Interviewer: The target is mRNA-decapping enzyme subunit 2 from Saccharomyces cerevisiae.

Target sequence: KKSIPVRGAAIFNENLSKILLVQGTESDSWSFPRGKISKDENDIDCCIREVKEEIGFDLTDYIDDNQFIERNIQGKNYKIFLISGVSEVFNFKPQVRNQIDKIEWFDFKKISKTMYKSNIKYYLINSMMRPLSMWLRHQRQIKNED

Starting minibinder: MKVEDNMIFVEFEKEGLLLVIEKEDKEQLLKILKFIEEVLKKSNPSAKELLKYVREYFEKYADNAEDEQIYVFRFPK

Predicted structure:
Amino acid sequence: KKSIPVRGAAIFNENLSKILLVQGTESDSWSFPRGKISKDENDIDCCIREVKEEIGFDLTDYIDDNQFIERNIQGKNYKIFLISGVSEVFNFKPQVRNQIDKIEWFDFKKISKTMYKSNIKYYLINSMMRPLSMWLRHQRQIKNED
Amino acid sequence: MKVEDNMIFVEFEKEGLLLVIEKEDKEQLLKILKFIEEVLKKSNPSAKELLKYVREYFEKYADNAEDEQIYVFRFPK
Repeated sequence: KKSIPVRGAAIFNENLSKILLVQGTESDSWSFPRGKISKDENDIDCCIREVKEEIGFDLTDYIDDNQFIERNIQGKNYKIFLISGVSEVFNFKPQVRNQIDKIEWFDFKKISKTMYKSNIKYYLINSMMRPLSMWLRHQRQIKNED
Repeated sequence: MKVEDNMIFVEFEKEGLLLVIEKEDKEQLLKILKFIEEVLKKSNPSAKELLKYVREYFEKYADNAEDEQIYVFRFPK
């Protein structure tokens, strides 16, 4: 018995200091924008569609099929594409009603500190901090070589 | 190919890609490593091909350990 796979994006700003997270209407947890694959939809199209629906941003020119973190949690397959270079001044707005309450930029280094506070909860990102940190280190090395 | 902690690192130099397979259970990580070594010995797969074989391995032999992760990153230039 297989659960429907989920696709989403870890979206970092231009200087790689912040990550964009969302909070749903029925949850107090912060997580990646993401959603379930539709019938006959591939991973990239799903991620682009779900992110557009949840935060109003089009990832078409940013998404790379060769940059992701994939994990199985309780029988459900998650694949989170790694995105950088998204402007903080873009006006992020949900495009569908009653799914997303809040969209906010979080300082990535502070996320591990806030995970121990009782009033801030995370989902998925807490289990992916190691690969996210590794990826950011690689990305920063690319910038330094310029 | 390199192993560190609970991770297997496979570099695909021509493609500029790094594939990482993470598994907390060290015994299962060793089984995955031996599987990958056999695939690499028999063939010269692309990153996409190796990933396909690894996913098929997880589907066939996974015992719901649930802590496997796969990362694919591009190398910095």

Designer: Every structure and binding outcome here is computed rather than measured.

Interviewer: The first variant changes the binder's methionine 7 to arginine, phenylalanine 9 to leucine, arginine 55 to methionine and lysine 77 to tyrosine. In that order, the old residues meet the target's Arg130, Met134, Glu70 and, faintly, Glu145. What happens?

Designer: Computed binding goes down. Arg7 puts positive charge beside the target's Arg130, Leu9 only grazes Met134, and Met55 cannot keep the salt bridge to Glu70. Any of these could contribute.

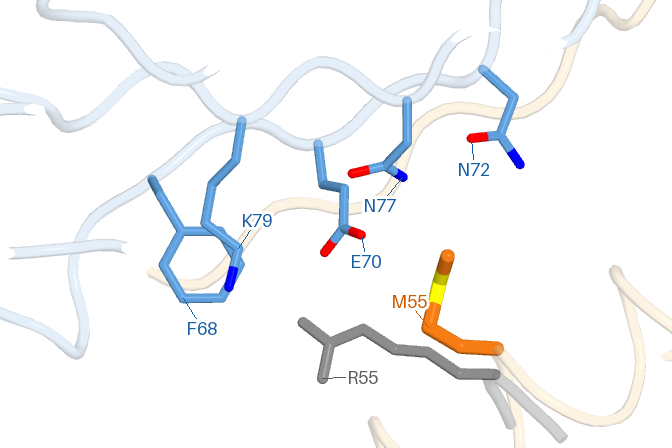
Arginine 55 to methionine near target Glu70 and Lys79, with the old side chain gray, the new orange and target residues blue. These views use one predicted model apiece and draw its polar contacts as dashes; the discussion ignores those that don't recur across predictions.

Interviewer: What about leucine 17 to isoleucine, isoleucine 70 to arginine, phenylalanine 73 to leucine and arginine 74 to alanine? These respectively touch the target's Asn66, Glu70, a hydrophobic patch around Met134, and Asp64.

Designer: Predicted affinity is far lower. The binder shifts, Arg70 sits near the target's like-charged Arg71, and the Asp64 salt bridge disappears. Backbone hydrogen bonds move along by one binder residue, suggesting that the paired strands slip.

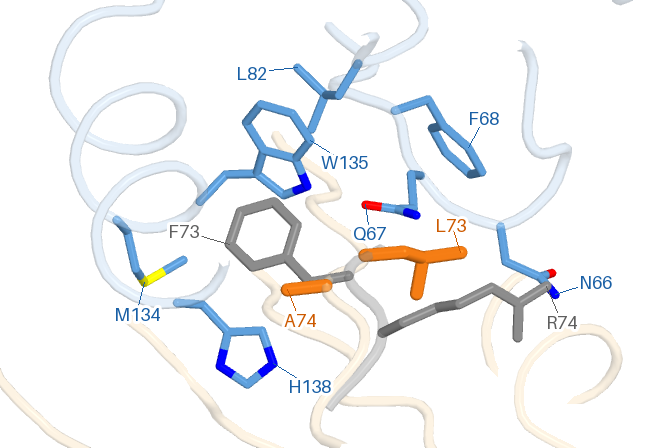
Phenylalanine 73 to leucine and arginine 74 to alanine, with target Asn66, Phe68 and Trp135.

Interviewer: And leucine 17 to methionine alone, against the target's Asn66?

Designer: It ranks lower. Methionine keeps that contact, so the contacts leave the drop unexplained.

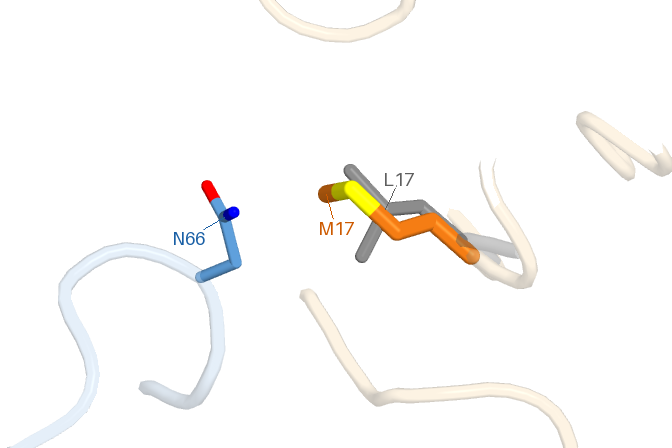
Leucine 17 to methionine beside target Asn66.

Interviewer: Take leucine 18 to isoleucine, glutamate 68 to histidine, tyrosine 71 to phenylalanine and phenylalanine 75 to methionine. Tyr71 rests against the target's Ile69, Pro131 and Met134, while the others make only glancing contact.

Designer: Computed binding is about level, so the starting sequence remains the working design. Phe71 keeps the same partners, suggesting the hydroxyl is dispensable, and His68 leans on the target's Asn72.

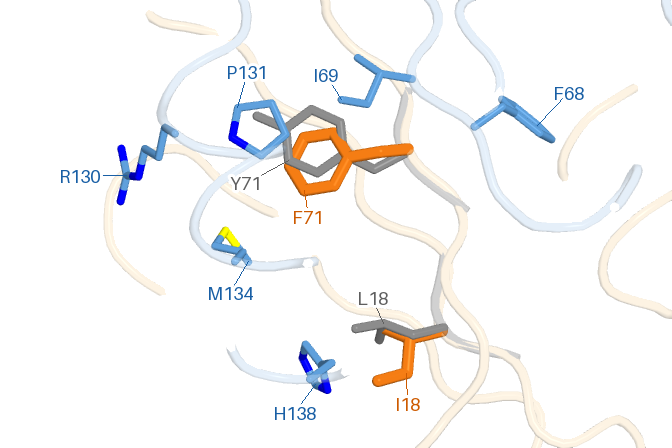
Tyrosine 71 to phenylalanine and leucine 18 to isoleucine, with target Ile69, Pro131, Met134 and His138.

Interviewer: How does lysine 60 to glutamate fare? That helix position has no lasting target contact.

Designer: It is predicted to impair binding. Glu60 makes none either, and the binder's Lys48 gains a salt bridge to the target's Asp65, so the contacts don't account for it.

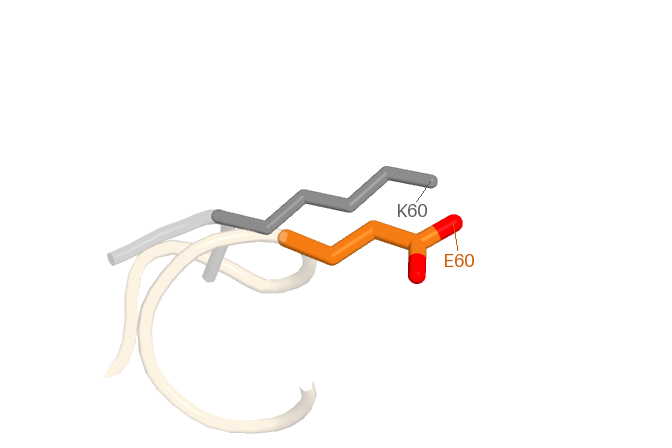
Lysine 60 to glutamate, with no target residue close enough to draw.

Interviewer: And tyrosine 53 to alanine, also clear of the target on that helix?

Designer: The ranking hardly moves. Ala53 stays out of contact too, and contacts gained elsewhere bring no evident benefit.

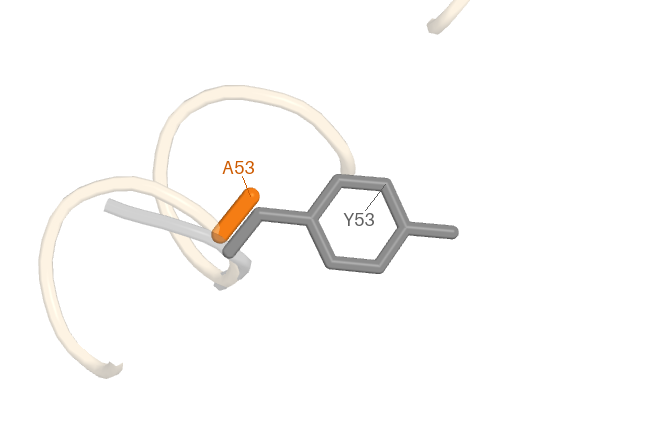
Tyrosine 53 to alanine, with no target residue nearby.

Interviewer: Next is isoleucine 70 to histidine. Ile70 lies against the target's Glu70, and their backbones hydrogen-bond.

Designer: This is a far poorer predicted binder, and its placement is too uncertain to read contacts from. Isoleucine's beta-branched side chain favors an extended strand, so it may help hold the pairing.

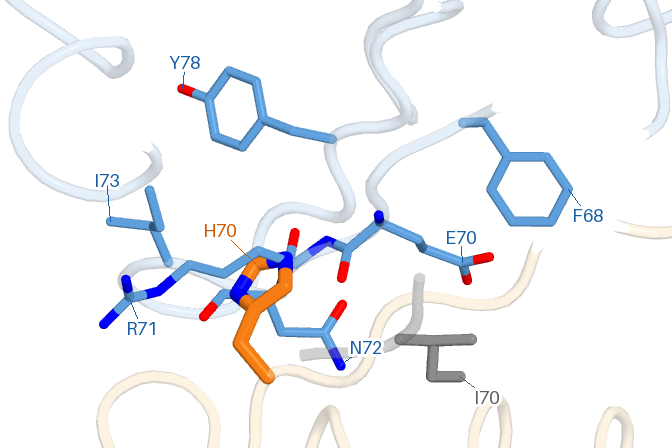
Isoleucine 70 to histidine, overlaid on the working design's pose near target Phe68, Glu70 and Arg71.

Interviewer: Consider methionine 7 to tryptophan, phenylalanine 9 to alanine, glutamate 66 to leucine and glutamate 68 to leucine. Met7 and Phe9 meet the target's Arg130 and Met134, and both glutamates brush its Arg71 and Asn72.

Designer: Predicted affinity is lower. Trp7, Ala9 and Leu66 all lose touch with the target, and the binder's Phe73 leaves Pro131. Thinner packing is a plausible cause, though no one mutation can be blamed.

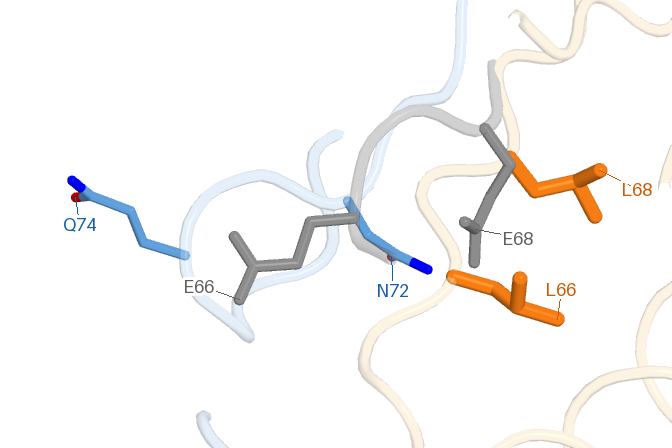
Glutamate 68 to leucine and glutamate 66 to leucine near target Asn72 and Gln74.

Interviewer: What of proline 76 to valine, in the tail touching the target's Ile142?

Designer: Computed binding holds steady. Valine reaches Ile142 too, so either small nonpolar residue seems adequate.

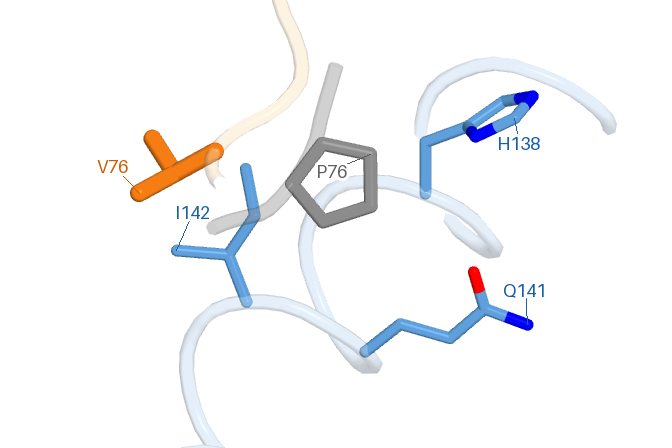
Proline 76 to valine beside target His138, Gln141 and Ile142.

Interviewer: And phenylalanine 73 to methionine? The ring sits among the target's Leu82, Pro131, Met134 and Trp135.

Designer: It ranks about the same. Methionine trades Leu82 and Pro131 for His138, so this patch apparently accepts a hydrophobic group without a ring.

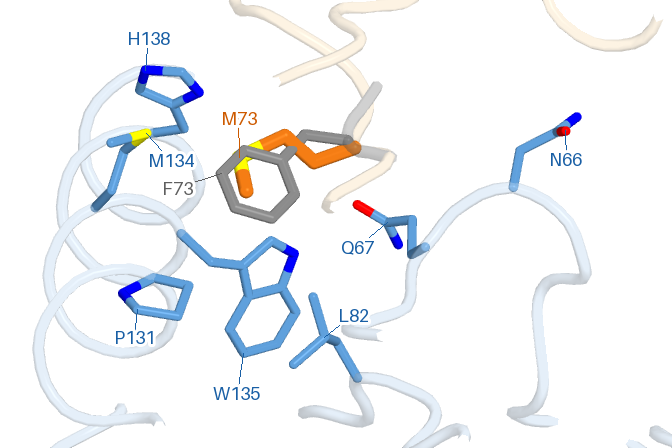
Phenylalanine 73 to methionine among target Met134, Trp135 and His138.

Interviewer: Then arginine 74 to lysine, where arginine pairs with the target's Asp64 and lies along Gln67?

Designer: Predicted affinity is essentially unchanged, and we still keep the starting sequence. Lysine, also long and positive, preserves both contacts and shows a backbone hydrogen bond to Gln67.

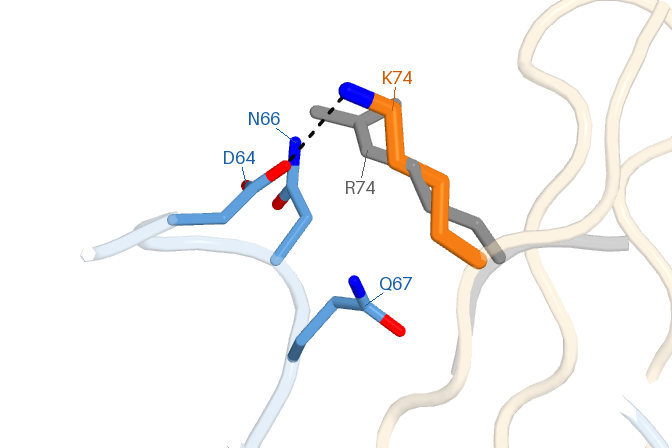
Arginine 74 to lysine near target Asp64 and Gln67.

Interviewer: Now alanine 47 to valine, leucine 51 to alanine, glutamine 69 to isoleucine and phenylalanine 73 to isoleucine. Ala47 has no firm partner, Leu51 meets the target's Phe68, Gln69 its Arg71, and Phe73 that hydrophobic patch.

Designer: Computed binding goes up, and this becomes the working design. Ile69 adds the target's Pro131, while Ile73 contacts Met134, Trp135 and His138. Val47 skims Asn66, Ala51 nearly lets go of Phe68, and the binder's Lys48 pairs with Asp65. The isoleucines may steady the strand while covering nonpolar surface, but the credit belongs to the set.

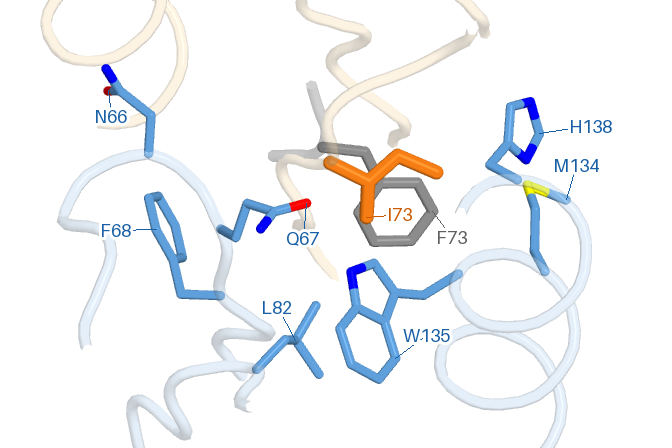
Phenylalanine 73 to isoleucine among target Met134, Trp135 and His138.

Interviewer: On that background, what does arginine 74 to proline do? Here arginine has its salt bridge to the target's Asp64 and a backbone hydrogen bond to Gln67.

Designer: It is predicted to improve binding, and joins the working design. The salt bridge goes, as do some neighboring contacts, but Pro74 nestles against the target's Gln67 and Ile142, and its backbone hydrogen-bonds to His138. Its rigid ring may set the strand's end against the target helix.

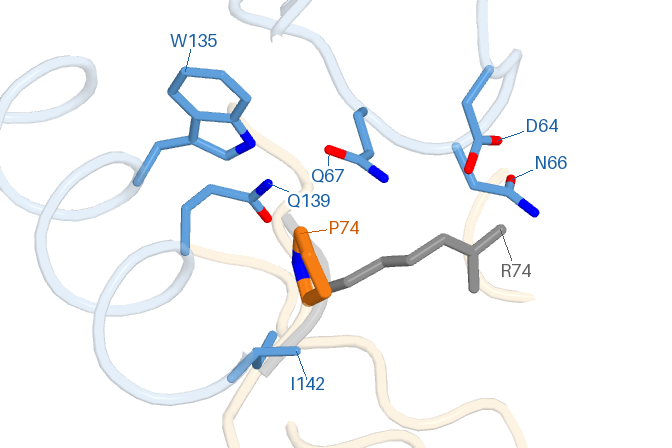
Arginine 74 to proline, with target Asp64, Gln67 and Ile142.

Interviewer: What about methionine 7 to valine? Met7 now only grazes the target's Arg130 and Met134.

Designer: The variant ranks far lower. Valine sits closer against Arg130, yet the binder's Pro74 loses its hydrogen bond to His138, and its Glu66 leaves the target's Asn72. Methionine may help position the binder indirectly.

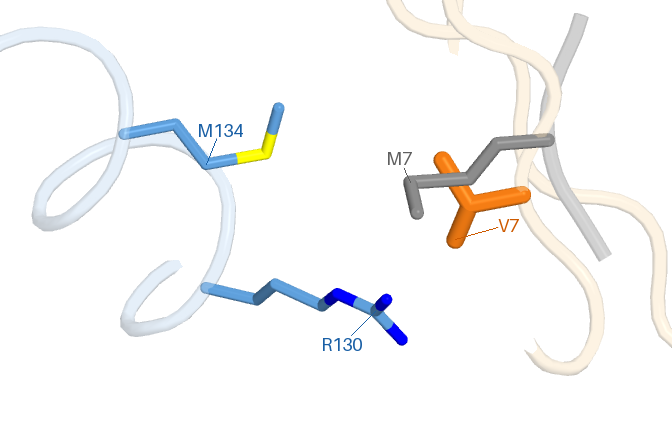
Methionine 7 to valine beside target Arg130 and Met134.

Interviewer: Try phenylalanine 9 to isoleucine, lysine 48 to leucine, valine 72 to alanine and isoleucine 73 to leucine. These respectively contact the target's Met134, Asp65, Asn66 with Phe68, and the patch around Trp135.

Designer: Computed binding is little changed, so the working design stands. Ile9 loses Met134, and Leu48 gives up the salt bridge but reaches Phe68. Ala72 retains the backbone bond to Phe68, and Leu73 keeps isoleucine's partners. Losses and gains may cancel.

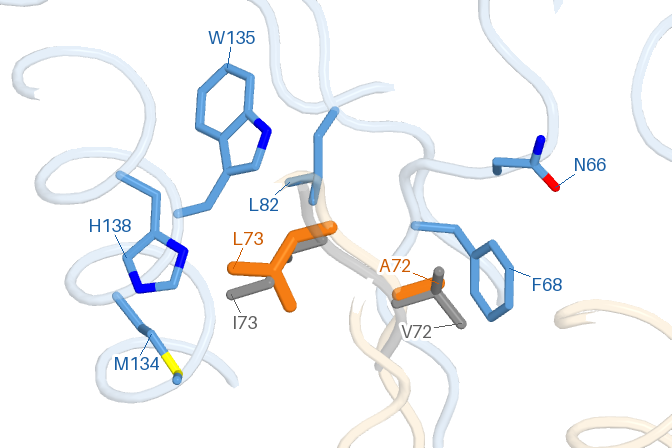
Isoleucine 73 to leucine and valine 72 to alanine, with target Phe68, Met134 and Trp135.

Interviewer: And valine 47 to threonine, tyrosine 71 to isoleucine, valine 72 to leucine and lysine 77 to histidine? Val47 skims the target's Asn66, Tyr71 meets Ile69 and Pro131, Val72 pairs with Phe68, and Lys77 makes a backbone hydrogen bond to Glu145.

Designer: Predicted affinity falls sharply. Ile71 and Leu72 keep their partners, but the bond to Glu145 goes, as does one from the binder's Glu66 to the target's Gly75. Losing the aromatic ring might matter too, though these mutations cannot be separated.

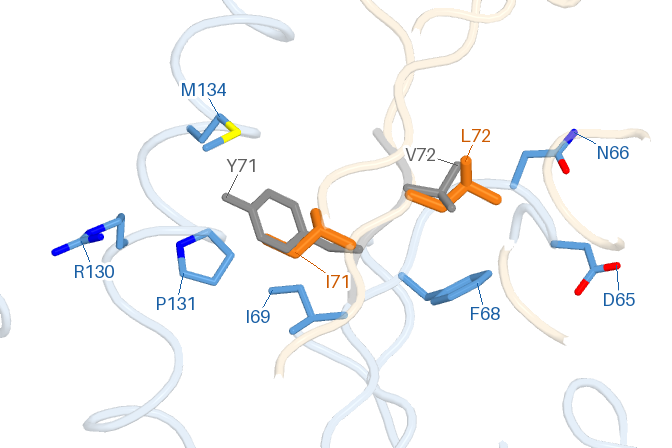
Valine 72 to leucine and tyrosine 71 to isoleucine, with target Phe68, Ile69 and Pro131.

Interviewer: Which design comes out best overall?

Designer: The one carrying Val47, Ala51, Ile69, Ile73 and Pro74. It is a far better predicted binder than the start, with a confidently modelled interface.

Its sequence: MKVEDNMIFVEFEKEGLLLVIEKEDKEQLLKILKFIEEVLKKSNPSVKELAKYVREYFEKYADNAEDEIIYVIPFPK

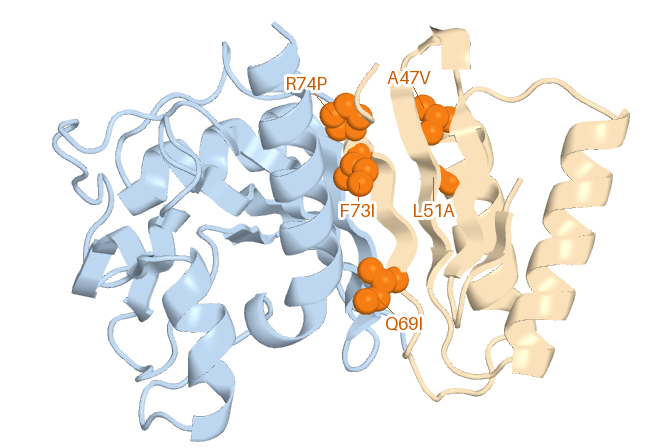
The final complex, with the target pale blue, the binder pale orange and side chains that differ from the start as orange spheres.

Interviewer: So what does this target want?

Designer: The predictions favor a binder strand whose Ile70 and Val72 pair backbone to backbone with the target's Glu70 and Phe68. Along it, they favor isoleucine at 69 and an aromatic residue at 71 against the target's Pro131, a hydrophobic residue at 73 against Met134 and Trp135, and proline at 74 beside His138 and Ile142. Around that strand, the binder's Glu22, Lys48 and Arg55 complement the target's Arg130, Asp65 and Glu70, though Lys48 seems replaceable.

They favor keeping the binder's Met7, Leu17, Lys60 and Ile70, since a single substitution at each lowers predicted affinity. Positive charge beside the target's Arg130 or Arg71 also looks best avoided, although that evidence comes only from combined mutations.